# A nanobody against a MoaD/ThiS family protein

The nanobody covers a surface of strands and loops on a MoaD/ThiS family protein from Actinomycetes, where a patch of leucine, phenylalanine and proline is bordered by charged side chains. Every gain, loss or neutral effect described here is a computed estimate, as is every structure.

Target sequence: MADPHSISVRYFAAAADVSGCRSEVVAISPDNTLAELVAVLVGRYGPEMERVLSVSAFLVGDELTRDVSRASGSAVDILPPFAGG

Starting nanobody: QVQLVETGGGLVQAGGSLRLSCAASGNISSIDLMGWFRQAPGKQRELVAAIWIDGSANYADSVKGRFTISRDNTKGSVYLQMNSLKPEDTAVYYCAALLKDSGPGNYGYWGRGTQVTVSS

The two are predicted to dock like this:
């Protein structure tokens, strides 16, 4: 049973390389901001993730944005400008 | 504000090819990211390919080697060459654009989408 206080994250390109996975579930509320999600991911994966996320766009549902002050929602795709391996 | 118009969708047999085009109008000099996203019924919208103003391109793993994105920054146009199409590629394909560095509320612009259907 999926935890209603969790976010599904998909990593593309360099973000997938840094995380070592294409997707994962992060145990924070979808009401948290993207900035808060970013902070969790930087804590988990370290400064290279911080560099990647600082220049990334985010797809949240049907919305594409760089505005990290908005709520994360339940599913977030991370789209960095760097090509992945 | 930016307006996006997709063309080139349609019905094609598996193994075939299609070329999608997207023309931007309005404030095209401010566009940083352009890309193609797709959504099949009952699924979340997903990245297919994105290309940044400097030419850096990213592809979903499922399309690498089969799809090629390209961009004309002067015209504000983006193209997706889709080869070796599979039934799994069936979806509505949306063109999207995101403007350069802007404050809170910077959200992407979307076209209305074009249907791509790949029959087996």
């Amino acid at each position: 049973m999926a935890d209603p206080h969790s976010i599904s994250v998909r990593y593309f390109a360099a973000a997938a390389d840094v995380s070592g996975c294409r997707s994962e579930v992060v145990a924070i509320s979808p009401d948290n901001t993207l900035a808060e999600l970013v902070a969790v991911l930087v804590g988990r994966y370290g400064p290279e993730m911080e560099r990647v996320l600082s220049v990334s766009a985010f797809l949240v549902g049907d919305e594409l944005t760089r505005d990290v002050s908005r709520a994360s929602g339940s599913a977030v795709d991370i789209l960095p400008p760097f090509a992945g391996g | 504000q930016v307006q996006l118009v997709e063309t080139g969708g349609g019905l094609v047999q598996a193994g075939g090819s299609l070329r999608l085009s997207c023309a931007a109008s309005g404030n095209i000099s401010s566009i940083d990211l352009m890309g193609w996203f797709r959504q099949a019924p009952g699924k979340q919208r997903e990245l297919v390919a994105a290309i940044w103003i400097d030419g850096s391109a990213n592809y979903a793993d499922s399309v690498k080697g089969r799809f090629t994105i390209s961009r004309d920054n002067t015209k504000g146009s983006v193209y997706l060459q889709m080869n070796s199409l599979k039934p799994e590629d069936t979806a509505v394909y949306y063109c999207a654009a995101l403007l350069k560095d802007s404050g809170p509320g910077n959200y992407g612009y979307w076209g209305r989408g074009t249907q791509v259907t790949v029959s087996s």

Numbering is sequential along each chain, and all edits are in the binder. At the start, its framework covers target Phe12, Leu59, Leu64 and Leu79, CDR2 meets Pro80 and Pro81, and CDR3 runs along Glu63 to Asp67.

## CDR3 and the strand around target Leu64

The first design makes G108Y in CDR3, where the glycine forms a main-chain hydrogen bond with target Leu64. The edit is computed to be highly unfavorable. No reliable bound arrangement emerges, perhaps because a ring cannot fit where the backbones meet.

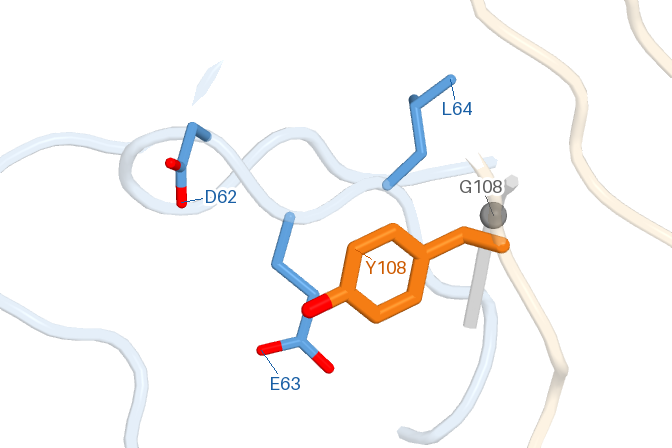
G108Y beside target Asp62, Glu63 and Leu64, with the old side chain gray, the new one orange and target residues blue. The close-ups each come from a single predicted structure, whose polar contacts are dashed; the text counts only contacts that most of the models share.

S56Y and G108P together replace a CDR2 serine that grazes target Pro81 and the same glycine. The result is a poorer predicted binder. Tyr56 lies against target Ala13 and Pro81 to Ala83, hydrogen-bonding to the Ala83 backbone. Pro108 touches target Glu63 and Leu64 but loses the main-chain bond. Proline's lack of an amide hydrogen may matter, though either edit could be responsible.

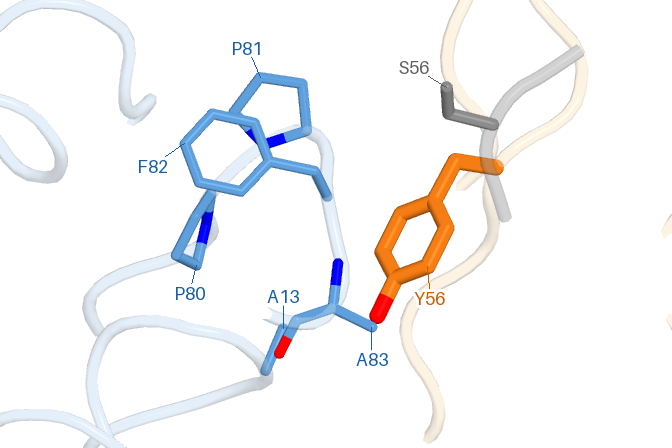
S56Y with target Ala13 and Pro80 to Ala83.

A96W and L98S alter CDR3, where Ala96 brushes target Leu64 and Leu98 rests on Leu64, Thr65 and Arg66. The pair is predicted to destabilize the complex severely. No dependable model results; crowding at 96 and lost nonpolar packing at 98 are both plausible causes.

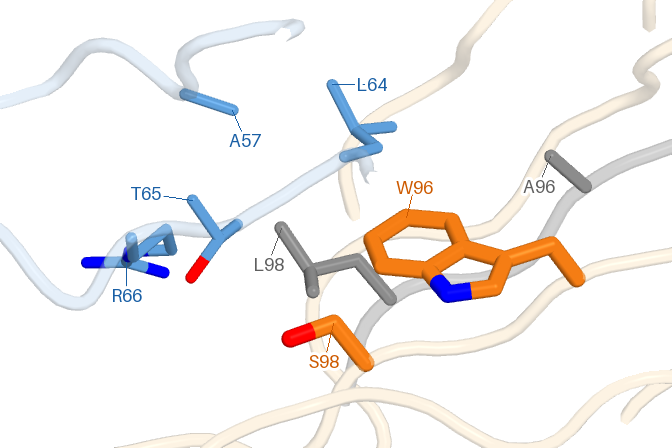
L98S and A96W near target Ala57, Leu64, Thr65 and Arg66.

Y107I replaces a CDR3 tyrosine lying against target Glu63, Thr65 and Arg70. This is computed to be favorable and becomes the best design so far. Ile107 keeps only Glu63, while binder Ser56 gains contact with target Ala83 and binder Asn58 with Phe12. A compact, branched side chain may help the binder settle.

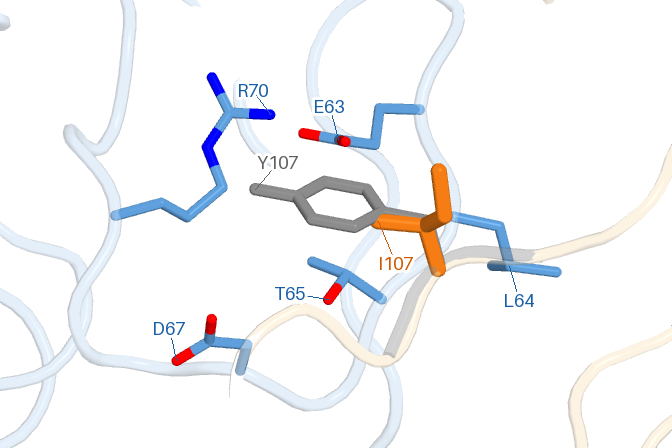
Y107I beside target Glu63, Thr65 and Arg70.

## CDR2 and the flanking contacts

With Ile107 in place, S56P removes a serine that hydrogen-bonds to the target's Pro81 backbone and touches Ala83. Predicted binding is essentially unchanged, and the edit is not kept. Pro56 sits against target Pro81 and Phe82, apparently trading a polar bond for comparable packing.

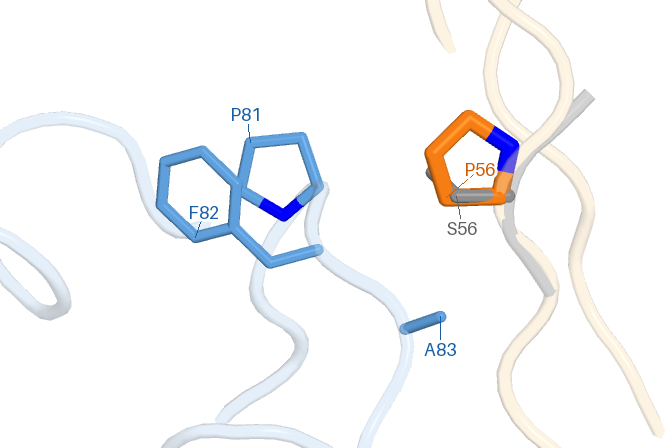
S56P with target Pro81, Phe82 and Ala83.

The next design repeats S56P and adds A57T, at a CDR2 alanine with no lasting target contact. The pair is predicted to stabilize the complex, and both edits carry forward. Pro56 packs as before, Thr57 grazes target Ala13, and binder Trp110 gains Leu64. Since proline alone is neutral, threonine appears to contribute in its company, possibly by favoring an extended backbone.

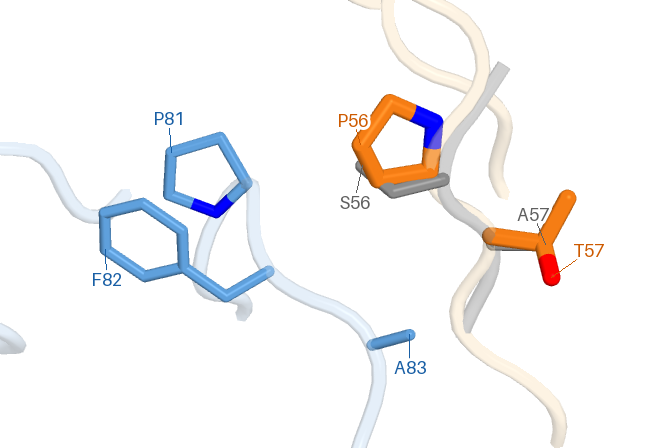
The S56P and A57T design near target Pro81, Phe82 and Ala83.

G108F returns to the glycine bonded to the target's Leu64 backbone. It gives a much poorer predicted binder. Phe108 touches target Glu63 and Leu64, but the hydrogen bond disappears, as does binder Ile107's contact with Glu63. Along with the tyrosine and proline designs, this suggests that close backbone approach matters more here than added packing.

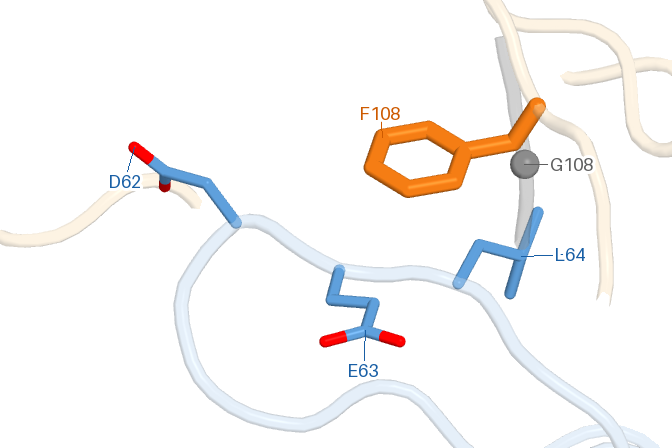
G108F beside target Asp62, Glu63 and Leu64.

Y59D changes a CDR2 tyrosine that only skims target Phe12. The edit is computed to be favorable and joins the best design so far. Asp59 touches Phe12 just as lightly, so the contacts leave the gain unexplained.

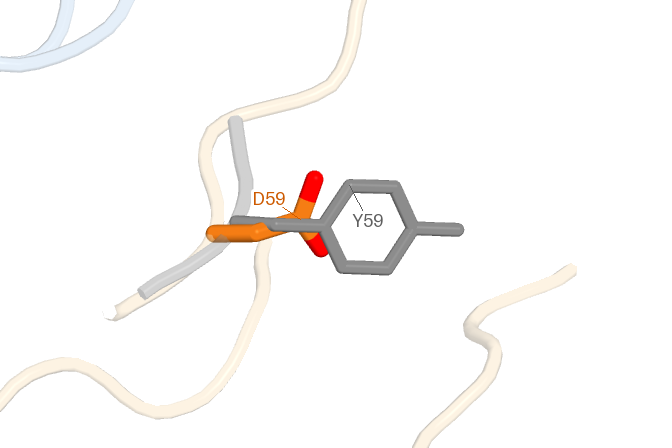
Y59D, with no target residue close enough to draw.

P56E puts a charge in place of the proline resting on target Pro81 and Phe82. It is predicted to destabilize the complex. Glu56 keeps those contacts and hydrogen-bonds to the target's Ala83 backbone, while binder Trp52 loses Arg66. The new bond may not repay the loss of proline's rigidity.

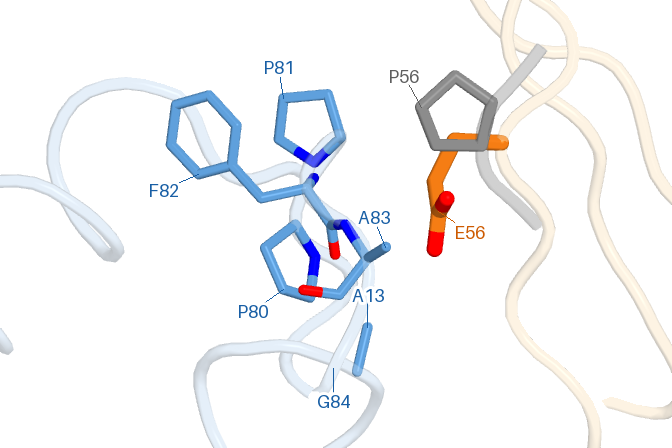
P56E with target Ala13 and Pro80 to Gly84.

P56S restores serine at the same position against target Pro81 and Phe82. This is a poorer predicted binder than the best design so far. Ser56 makes only glancing contact with target Pro81 to Ala83. The two residues performed alike earlier, so proline's advantage seems to depend on its neighbors, now Thr57 and Asp59.

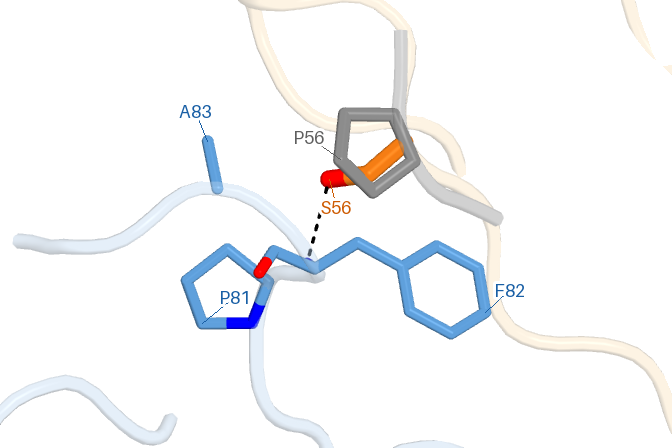
P56S beside target Pro81, Phe82 and Ala83.

## The loops around target Arg66

D54G and D101G remove two aspartates: one in CDR2 without steady target contact, and one in CDR3 that brushes target Arg66. Their computed effect is neutral, and the pair is set aside. Gly54 stays clear of the target, while Gly101 gains a backbone hydrogen bond to Arg66 and binder Lys100 loses one, perhaps an even exchange.

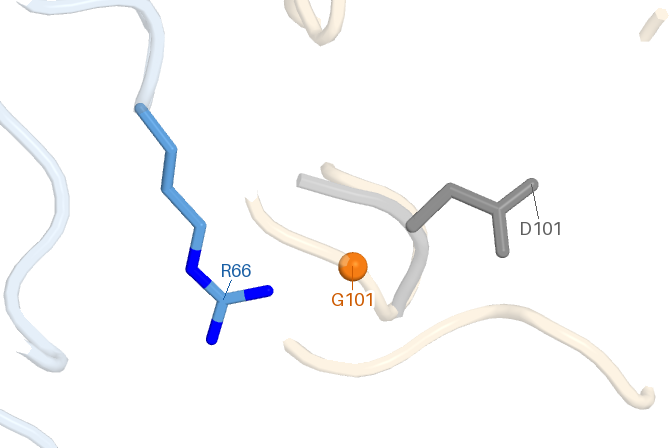
D101G beside target Arg66.

D101G is then paired with S102P, both at CDR3 residues that lightly touch target Arg66. Together they give a better predicted binder and are carried forward. Gly101 still grazes Arg66 and Pro102 has no stable contact. However, binder Gly103 gains a main-chain bond with target Asp67, Asn106 packs against Arg66, and Leu98 reaches target Ala57, although Lys100 loses its Arg66 bond. The pair may shape a turn that positions its neighbors; proline is not tested alone.

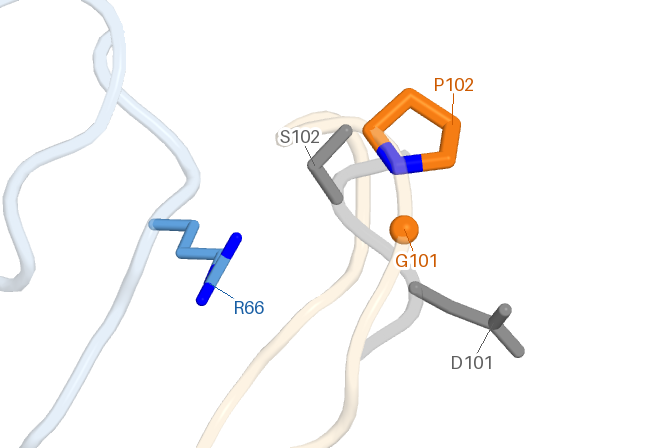
D101G and S102P near target Arg66.

W52R and G105Y change both CDR2 and CDR3. Trp52 lies against target Ala57, Arg66, Pro80 and Pro81 and bonds to the Pro80 backbone, while Gly105's backbone bonds to target Asp67. The combination is computed to be strongly unfavorable, with no trustworthy placement of the binder. Replacing a broad ring with a positive charge near Arg66 is a likely cost, but Tyr105 may also contribute.

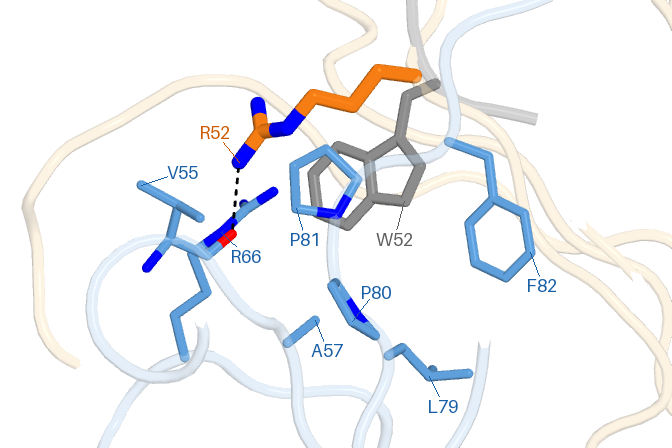
W52R among target Val55, Ala57, Arg66 and Leu79 to Phe82.

A50G trims a CDR2 alanine that grazes target Leu79, and G105R replaces the glycine bonded to target Asp67. The prediction is that they destabilize the complex. Gly50 loses its contact, and Arg105 keeps the backbone bond without forming a salt bridge. Either a small cavity or a strained loop could account for this.

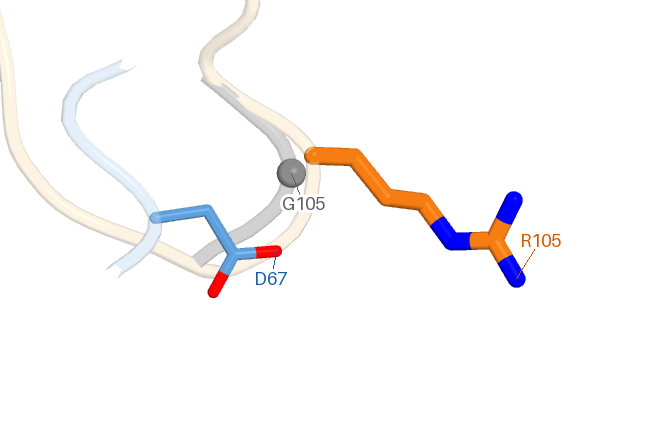
G105R beside target Asp67.

L33H and I107V affect a CDR1 leucine lightly touching target Ala57, Leu64 and Leu79, and the isoleucine on target Glu63. A far poorer predicted binder results, and its position cannot be modelled reliably. Polar histidine may suit that nonpolar patch badly, though valine's share is unknown.

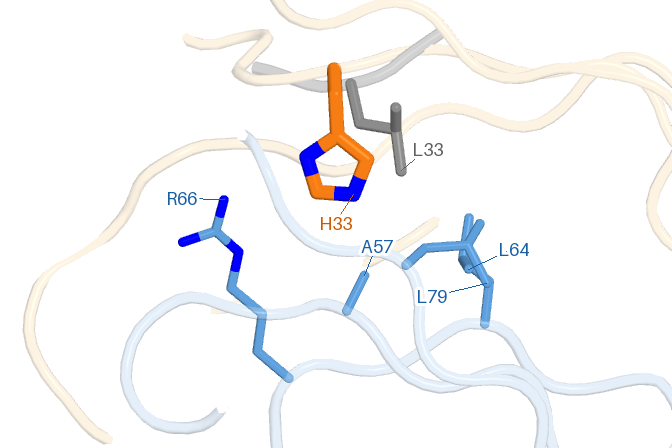
L33H laid onto the earlier design's pose, near target Ala57, Leu64, Arg66 and Leu79.

A96F and L98W enlarge the alanine brushing target Leu64 and the leucine against target Ala57 and Leu64 to Arg66. These edits are computed to be very unfavorable. Again no convincing complex forms. Both designs with an aromatic residue at 96 fare this way, suggesting limited room, but both also remove Leu98.

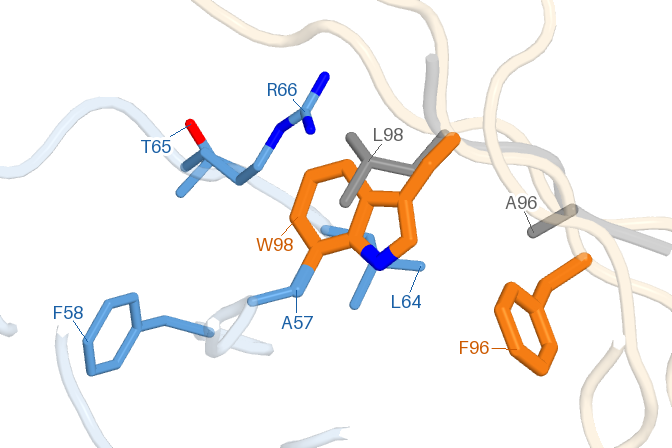
L98W and A96F near target Ala57, Phe58 and Leu64 to Arg66.

D32S replaces the CDR1 aspartate that forms a salt bridge with target Arg66. It is predicted to destabilize the complex. Ser32 still hydrogen-bonds to Arg66, but binder Trp52 loses that arginine and Gly103 loses its bond with target Asp67. Charge pairing probably holds Arg66 in place better than a hydroxyl does.

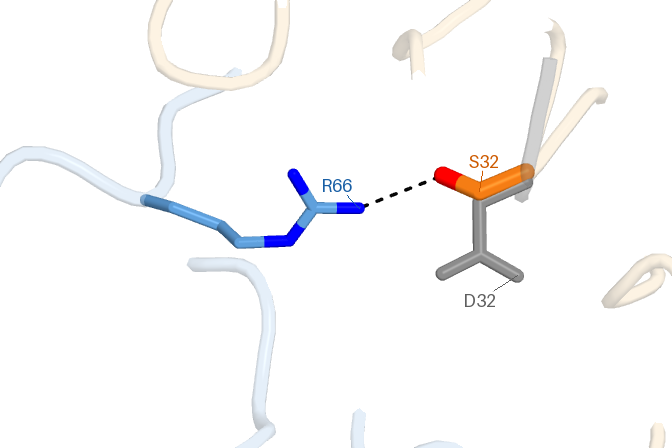
D32S beside target Arg66.

G101Y adds a ring at the CDR3 glycine that skims target Arg66. The design is a much poorer predicted binder. Tyr101 finds no lasting partner, while binder Gly103 loses its bond with target Asp67 and Trp110 its packing on Leu64. The turn before Pro102 may not accommodate this bulk.

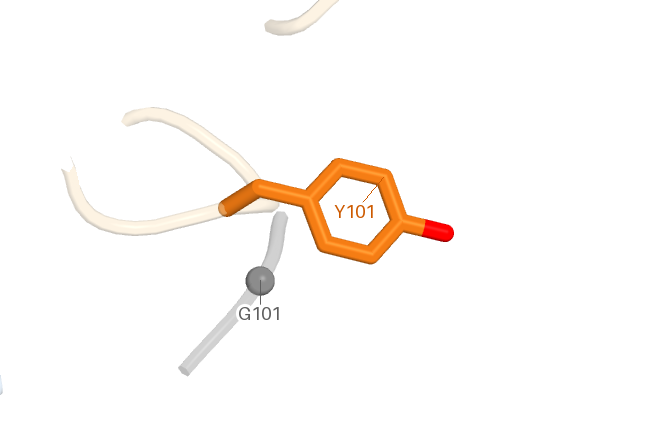
G101Y, with no target residue near enough to draw.

## The whole interface

The best design overall carries S56P, A57T, Y59D, D101G, S102P and Y107I. It is a far better predicted binder than the starting nanobody, and its interface is modelled with confidence.

Final sequence: QVQLVETGGGLVQAGGSLRLSCAASGNISSIDLMGWFRQAPGKQRELVAAIWIDGPTNDADSVKGRFTISRDNTKGSVYLQMNSLKPEDTAVYYCAALLKGPGPGNIGYWGRGTQVTVSS

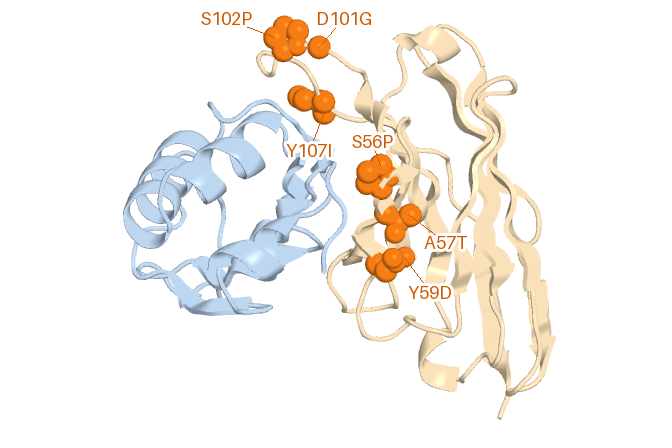
The whole final complex, with the target pale blue, the binder pale orange and side chains that differ from the start as orange spheres.

The predictions favor nonpolar cover for target Phe12, Leu59, Leu64 and Leu79, supplied by binder Phe37, Leu47, Leu98 and Trp110. Around target Pro80 to Phe82, they favor the rings of binder Trp52 and Pro56, the latter alongside Thr57 and Asp59, with Asn58 bonding to the Pro80 backbone. Target Arg66 appears to want an acidic partner, binder Asp32, and the untested Asp61 pairs similarly with target Arg22.

Along target Glu63 to Asp67, the predictions favor a close-fitting CDR3 backbone: glycine at 108, isoleucine over tyrosine at 107, and the Gly101–Pro102 pair. They disfavor aromatic rings at binder positions 101 and 108, and glutamate at 56. Paired edits also suggest, less certainly, avoiding bulk at 96 and 105 and polar or charged replacements at 33, 52 and 98. Extra side-chain contacts do not appear to make up for disturbing the backbone hydrogen bonds.